The target is the small ribosomal subunit protein bS6 from Acidobacteriota.

Target sequence: MAEKRVYEVLFIVDPNTNDEELGRLSESFQQTVTEQGGAVVKVENLGRRTLAYKINHKSEGIYMLLEIEGTGREIAELERRMRVNDAVMRYMTVRVDRERKRAEKLRQRRARKASRRAKPVASAPTEAAEASEA

Starting nanobody, numbered sequentially along the chain: QVQLVETGGGLVQPGGSLRLSCTASGFTSIFRPPTWYRQAPGKQRELVAVIYIFTGGTNYTDSVRGRFTISRDNTKNMVYLQMNSLKPEDTAVYYCNVNGNDSWGQGTQVTVSS

Folding the sequences together gives this model.
């Protein structure tokens, strides 16, 4: 049975966008995902941030994050809509389900190891060493 | 962090109706749409219904589509779940929350039994 994939989609919105416009844009993208059969697991407004370099003569943007469960078809349509939206300055998608599974296994292994020892080494988790495979 | 309180659960017969309520303070100032979830004994918590703040759209899990209606009252920061034609498989603890919030309330028990 095919596993569901998990994606993080970051999109950067024109800094002159007010809260109502941002909300409508964000919710329109969320509805696009659900119309394609996916699920929006998380929505975050990461806030206004300075860009490392200017985009369209602007030095900042509003960072939004969507976490999406699906097959990938939802991502293709979502990115297509983001590409043509004048308010979206940039977007980036990263598939994260494999990285999370490896990080969870490592955390569980450390927890079992810690429970067998009186004093585990200070928690310096080897976070998902396989994250770059995605 | 948003605080959410669920009320309105109870015991009903199959085919009956209940209306759940959620205090939704903070929903209008964040971009996380209010969502009803449920968890039956021994099962994982599942999404039941979502209502979008700015577009007004809704979505439902397939097993409740056509029977449950999510709505909101912006003037009172309330979110509701009207549950009609209740079935025994709808028995669960119902929770109101937003996507990505790790804090859960106590929920409200819905029991559908003859």
């Amino acid at each position: 049975m095919a596993e569901k994939r998990v994606y993080e989609v970051l999109f950067i919105v024109d800094p002159n966008t007010n809260d109502e416009e941002l909300g409508r844009l964000s919710e329109s993208f969320q509805q696009t995902v659900t119309e394609q059969g996916g699920a929006v697991v998380k929505v975050e407004n990461l806030g206004r941030r300075t860009l490392a370099y200017k985009i369209n003569h602007k030095s900042e943007g509003i960072y939004m994050l969507l976490e999406i469960e699906g097959t990938g078809r939802e991502i293709a349509e979502l990115e297509r809509r983001m590409r043509v939206n004048d308010a979206v300055m940039r977007y980036m998608t990263v598939r994260v389900d494999r990285e999370r599974k490896r990080a969870e296994k490592l955390r569980q292994r450390r927890a079992r190891k810690a429970s067998r020892r009186a004093k585990p080494v200070a928690s310096a988790p080897t976070e998902a060493a396989e994250a770059s495979e995605a | 962090q948003v605080q959410l309180v669920e009320t309105g659960g109870g015991l009903v017969q199959p085919g009956g109706s209940l209306r759940l309520s959620c205090t939704a303070s903070g929903f209008t100032s964040i971009f996380r749409p209010p969502t009803w979830y449920r968890q039956a004994p021994g099962k994982q918590r599942e999404l039941v219904a979502v209502i979008y703040i700015f577009t007004g759209g809704t979505n439902y899990t397939d097993s409740v589509r056509g029977r449950f209606t999510i709505s909101r009252d912006n003037t009172k920061n309330m979110v509701y779940l009207q549950m009609n034609s209740l079935k025994p498989e709808d028995t669960a603890v119902y929770y109101c929350n937003v996507n990505g919030n790790d804090s859960w309330g106590q929920g409200t028990q819905v029991t559908v039994s003859s």

Every structure and every statement about binding here comes from computational prediction, not measurement.

The first step mutates the nanobody's phenylalanine 31 to asparagine and isoleucine 53 to glutamine, and the result is inferior by the score. In the parent sequence, Phe31 of CDR1 lies against the target's Asp19, Leu22, Gly23 and Asn45, while the backbone of Ile53 in CDR2 hydrogen-bonds to target Glu27. The variant cannot be placed reliably, and either mutation could be responsible.

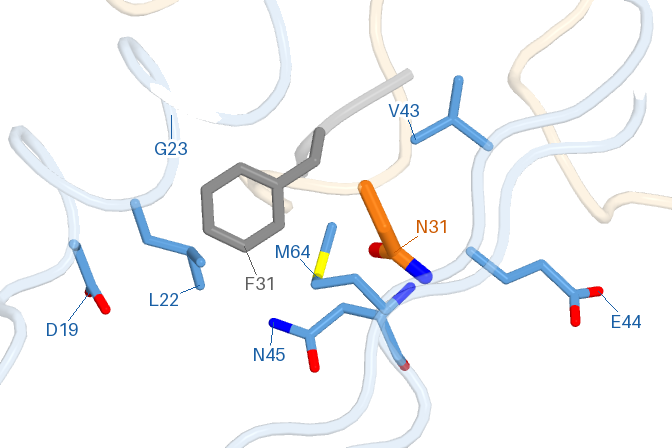
Phenylalanine 31 to asparagine near target Asp19, Leu22, Gly23 and Asn45, with the old side chain gray, the new one orange and target residues blue. In every panel, a dashed line is a polar contact in that particular model; the description keeps to bonds found in a majority of the models.

Changing isoleucine 53 to proline and asparagine 101 to glycine gives a design predicted to bind far better. Pro53 has no amide hydrogen to donate and only grazes target Glu27, but the nanobody's Thr55 now rests on target Arg24. Position 101, in CDR3, makes no stable contact before or after. Proline may stiffen CDR2 in a useful shape, though this step cannot separate the mutations. Both enter the parent sequence.

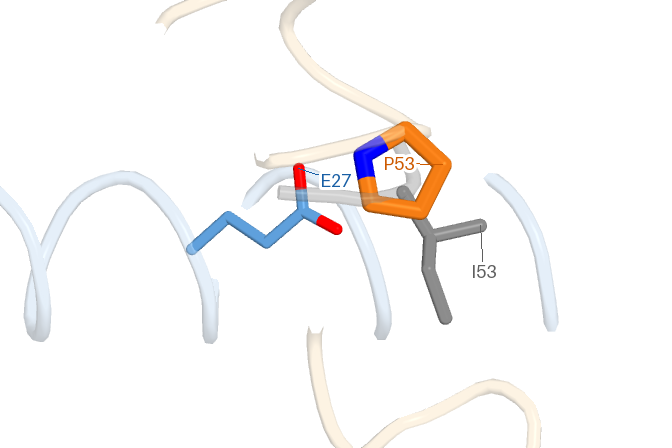
Isoleucine 53 to proline, beside target Glu27.

Next, tyrosine 52 to threonine is far inferior by the score. The CDR2 tyrosine lies across Glu27, Gln30 and Gln31 on the target's helix, and with threonine no dependable pose emerges. A short, branched side chain probably cannot cover that surface.

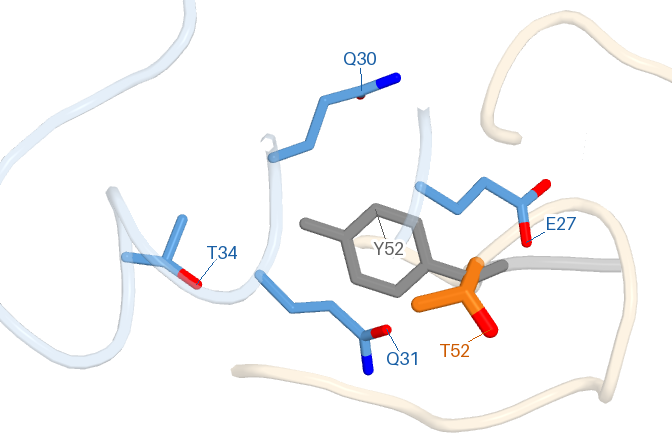
Tyrosine 52 to threonine, overlaid on the earlier pose near target Glu27, Gln30 and Gln31.

With phenylalanine 31 to leucine and phenylalanine 54 to leucine together, predicted binding is much worse. Phe54 of CDR2 normally covers the target's Glu20, Gly23, Arg24 and Glu27, so both aromatic rings around Gly23 go at once, and the placement becomes uncertain. Glycine leaves a flat patch on a helix, which rings may fill better than leucines.

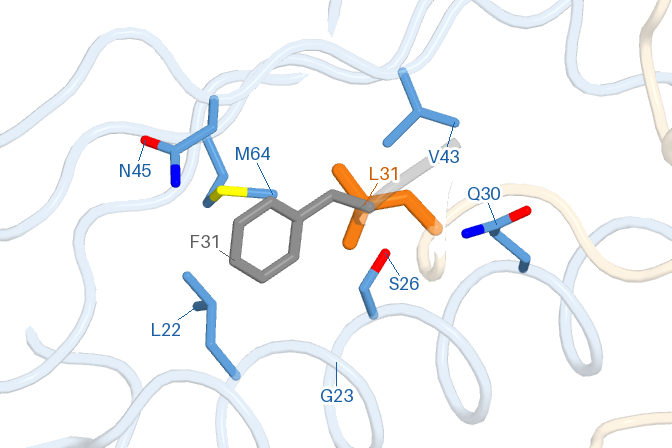
Phenylalanine 31 to leucine, near target Leu22, Gly23 and Asn45.

Mutating tyrosine 52 to glutamate also gives a far inferior score. The packing on the target helix gives way to an unresolved pose. Losing the ring may be enough, and a carboxylate near target Glu27 could add repulsion.

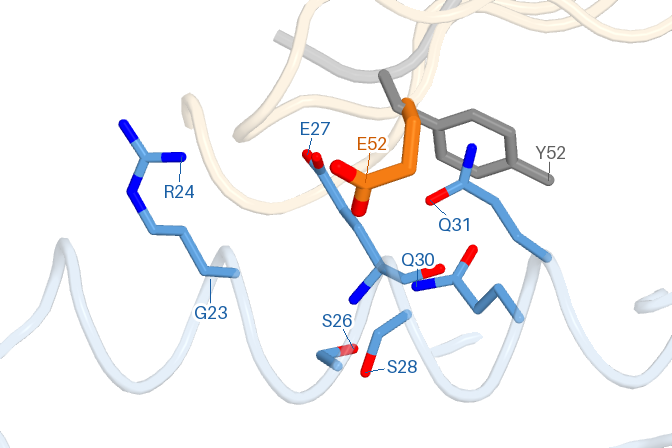
Tyrosine 52 to glutamate, superimposed on the earlier pose by target Glu27, Gln30 and Gln31.

Threonine 55 to aspartate is predicted to bind much worse. Thr55 touches the target's Arg24 and hydrogen-bonds to Glu27 and Gln31, whereas the variant has no trustworthy pose. Aspartate cannot donate a hydrogen bond as the hydroxyl does, and it would probably repel Glu27.

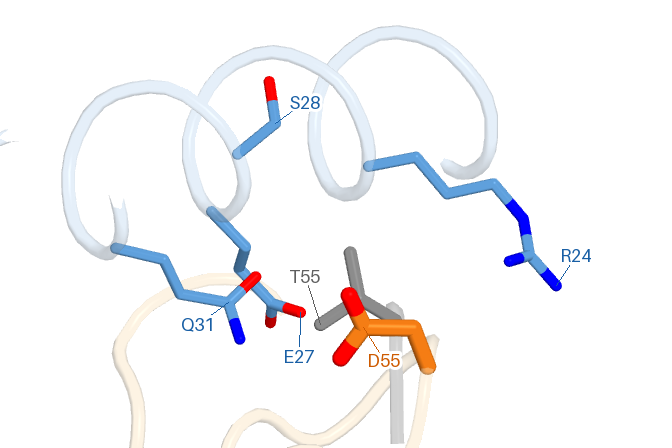
Threonine 55 to aspartate, overlaid on the earlier pose near target Arg24, Glu27 and Gln31.

The step from phenylalanine 54 to arginine is far inferior by the score. Arginine forms salt bridges with the target's Glu20 and Glu27, and keeps the packing on Gly23, Arg24 and Glu27. Elsewhere some contacts are gained, but the nanobody's Phe31 leaves Gly23, Pro33 leaves Gln30 and Thr55 leaves Arg24. Exposed charge pairs apparently do not make up for the way the ring seats the loops.

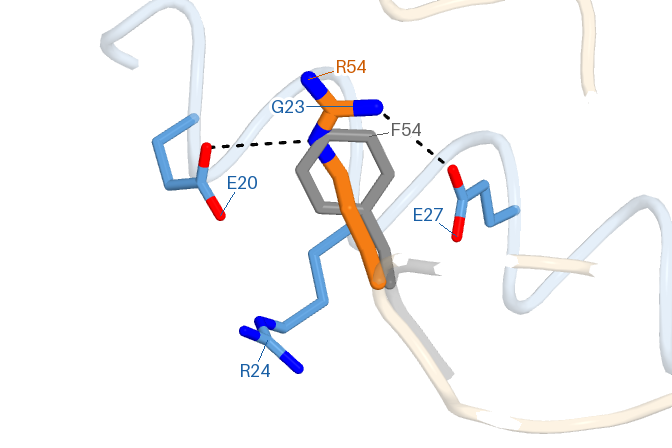
Phenylalanine 54 to arginine among target Glu20, Gly23, Arg24 and Glu27, with the old binder laid onto the new pose.

Combining phenylalanine 31 to leucine with asparagine 59 to histidine makes predicted binding much worse. Leu31 touches the target's Leu22, Asn45 and Met64 but misses Asp19 and Gly23. In CDR2, His59 leans on target Thr34, which the asparagine only brushed, and Thr55 loses its contact with Arg24. The missing ring is a plausible cause, but leucine is not tested alone.

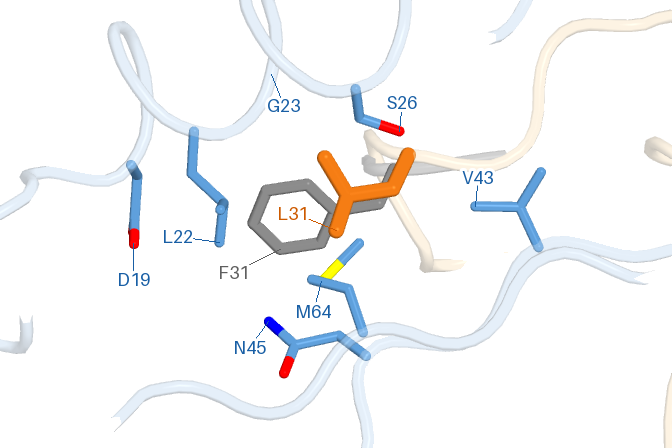
Phenylalanine 31 to leucine, near target Leu22, Asn45 and Met64.

Arginine 32 to glutamine, in CDR1, is superior by the score. The arginine hydrogen-bonds to the backbone of Val43 on the target's strand and pairs with Glu44. Glutamine keeps the backbone bond, gives up the salt bridge and settles against Lys42. A neutral side chain may be more comfortable beside that lysine. Gln32 joins the parent sequence.

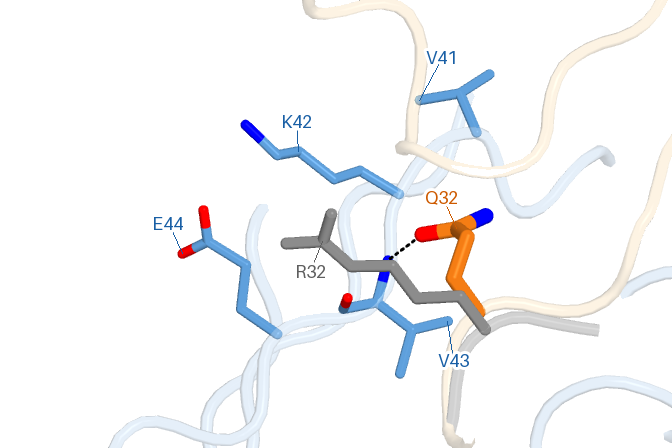
Arginine 32 to glutamine, alongside target Lys42, Val43 and Glu44.

When the mutation is phenylalanine 54 to asparagine, the design is predicted to bind far worse. Asparagine adds a side-chain hydrogen bond to target Glu27, but the packing on Glu20 and the backbone bond to Arg24 disappear, and Phe31 loses target Asp19. Again, a polar contact seems a poor exchange for the ring.

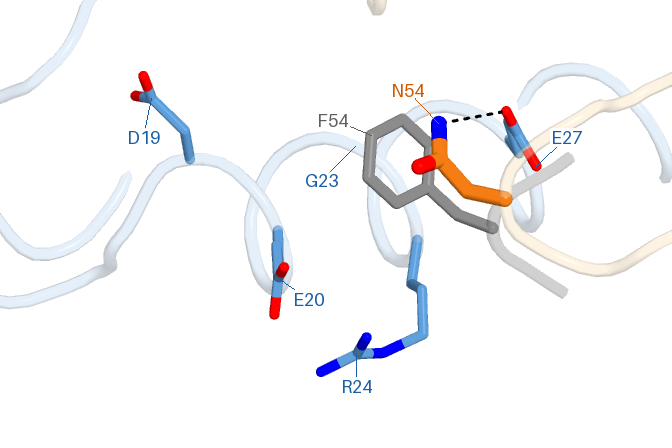
Phenylalanine 54 to asparagine, with target Glu20, Gly23, Arg24 and Glu27.

Reverting proline 53 to isoleucine gives a far inferior score. The backbone bond to target Glu27 returns and Gln32 packs on target Val43, but Phe31 loses its contact with target Met64, and the nanobody's Asp102 loses a salt bridge to Lys42. With Gly101 still present, this step shows that the proline itself matters, probably through loop shape since it hardly touches the target.

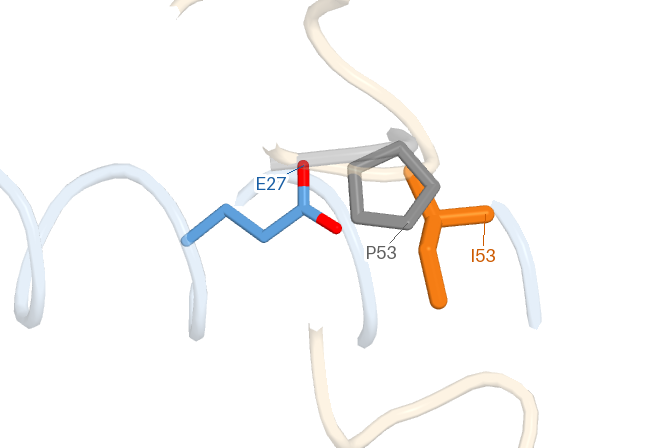
Proline 53 to isoleucine, beside target Glu27.

Tyrosine 52 to glutamine is predicted to bind worse. Glutamine stays against target Glu27 and hydrogen-bonds to Gln30, but no longer packs on Gln30 or Gln31. Phe54 also loses its hold on target Arg24, and Pro33 shifts from Gln30 to Val43. A long, neutral side chain seems to replace part of the tyrosine's role, which would explain a smaller penalty than with threonine or glutamate.

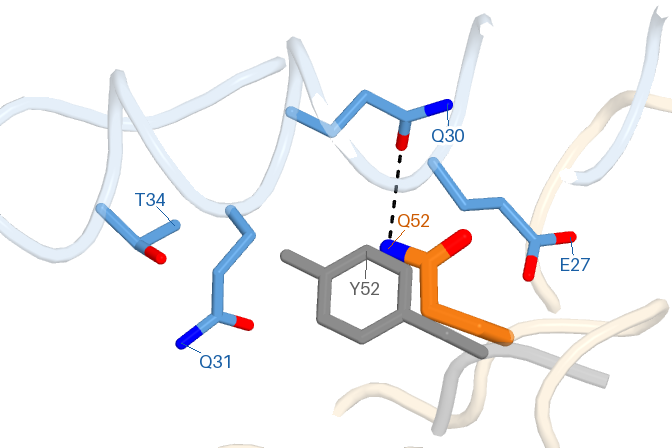
Tyrosine 52 to glutamine, near target Glu27, Gln30 and Gln31.

Isoleucine 30 to valine, paired with glutamine 32 to serine, is much inferior by the score. Both shorten CDR1 side chains. Val30 loses the isoleucine's contact with target Asp19, as does neighboring Phe31, and Ser32 merely skims Val43, without the backbone bond or the Lys42 contact. Reach probably matters, though the two effects cannot be separated.

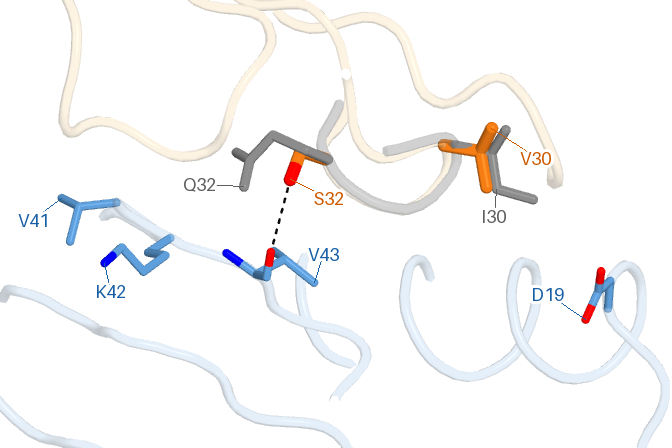
Isoleucine 30 to valine and glutamine 32 to serine, with target Asp19, Lys42 and Val43.

For phenylalanine 54 to tyrosine, predicted binding is far worse. The ring covers the same target residues, but the backbone bond to Arg24 goes, Thr55 leaves Arg24 and Phe31 leaves Asp19. The hydroxyl may nudge the loops out of place, although these small shifts do not fully explain so large a penalty.

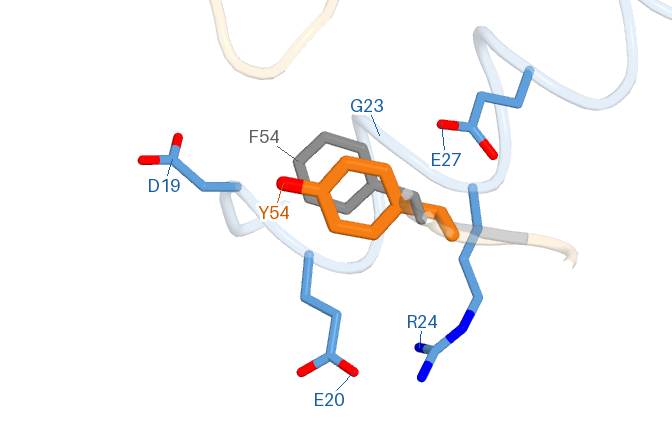
Phenylalanine 54 to tyrosine, against target Glu20, Gly23, Arg24 and Glu27.

Changing proline 33 to histidine proves far inferior by the score. Pro33, in CDR1, sits against target Gln30, and the histidine variant cannot be docked with confidence. The larger ring may crowd the site, or the loop may need proline's rigidity.

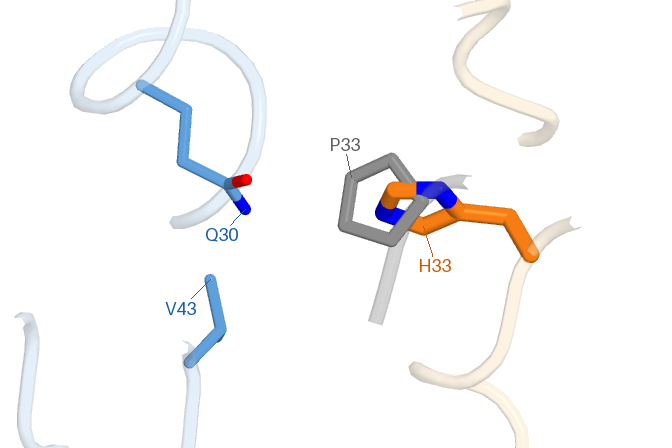
Proline 33 to histidine, near target Gln30 and Val43.

Phenylalanine 31 to tyrosine leaves the score about the same. The ring still contacts the target's Leu22, Gly23, Asn45 and Met64, and a hydrogen bond replaces the packing on Asp19. This site appears to accommodate a hydroxyl without profiting from it, and the parent sequence keeps phenylalanine.

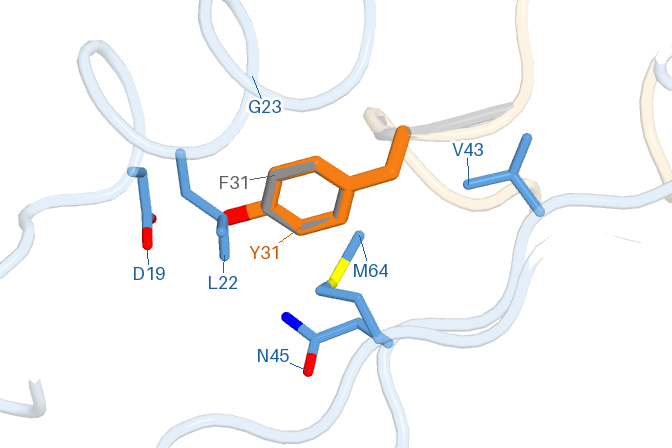
Phenylalanine 31 to tyrosine, with target Asp19, Leu22, Gly23, Asn45 and Met64.

Glutamine 32 to methionine together with tyrosine 52 to lysine is predicted to bind much worse. Methionine lacks the amide that bonds to the backbone of target Val43, lysine lacks the ring that covers the helix, and no reliable pose is found. The other results at position 52 suggest that losing tyrosine could suffice, so methionine cannot be judged.

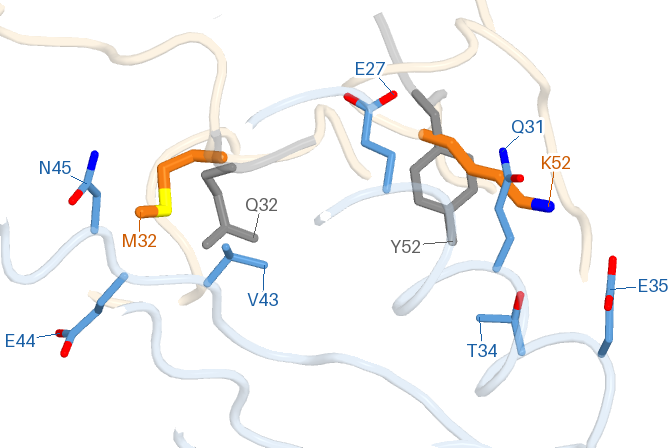
Glutamine 32 to methionine and tyrosine 52 to lysine, overlaid on the earlier pose near target Glu27, Gln31 and Val43.

Asparagine 99 to isoleucine, in CDR3, is superior by the score. The asparagine touched the target's Val40 and Lys42 in the starting design but has no persistent contact in the parent sequence. Isoleucine lies along Val40, Val41, Lys42 and Val43, where the valines and the lysine's aliphatic stem suit a hydrophobic partner. That packing seems to outweigh the loss of Phe31's contact with Met64 and of the hydrogen bonds from Gln32 to Val43 and the Thr55 side chain to Glu27. Ile99 is kept.

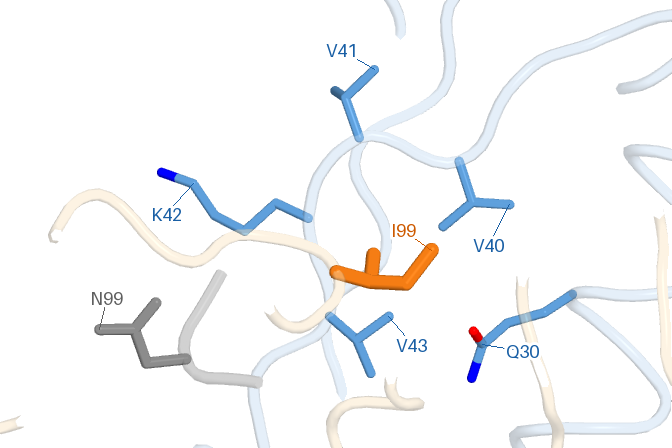
Asparagine 99 to isoleucine along target Val40 to Val43, with the old binder laid onto the new pose.

The best design overall carries Gln32, Pro53, Ile99 and Gly101. It is predicted to bind far better than the starting nanobody, and its interface is modelled with confidence.

Final sequence: QVQLVETGGGLVQPGGSLRLSCTASGFTSIFQPPTWYRQAPGKQRELVAVIYPFTGGTNYTDSVRGRFTISRDNTKNMVYLQMNSLKPEDTAVYYCNVIGGDSWGQGTQVTVSS

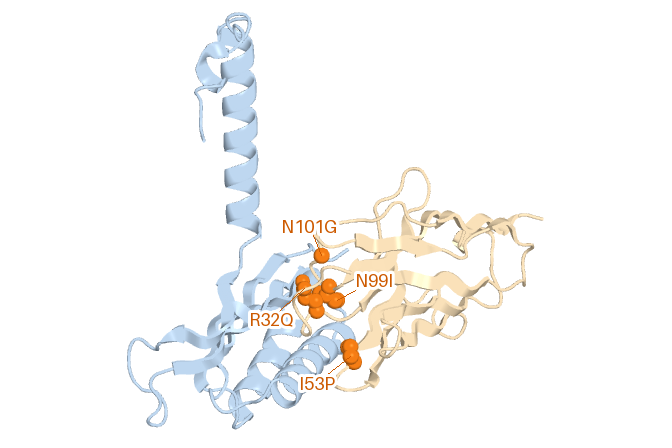
The final complex, with the target pale blue, the binder pale orange and side chains that differ from the start as orange spheres.

The predictions favor a binder that covers the target's helix with aromatic rings and its neighboring strand with a hydrophobic side chain. On the helix, that means phenylalanine or tyrosine at binder position 31 over Leu22 and Gly23, phenylalanine specifically at 54 between Glu20 and Glu27, and tyrosine at 52 across Glu27, Gln30 and Gln31. Thr55 supplies hydrogen bonds to Glu27 and Gln31, Ile30 reaches Asp19, and prolines are preferred at 33 and 53, probably for loop shape. Along the strand, the models favor isoleucine at 99, with the adjacent Gly100 bonding backbone to backbone with target Val41, and glutamine over arginine at 32. They disfavor acidic side chains near target Glu27, shortening the CDR1 side chains at 30 and 32 together, and trading the rings at 52 or 54 for polar groups, even when those bring new hydrogen bonds or salt bridges.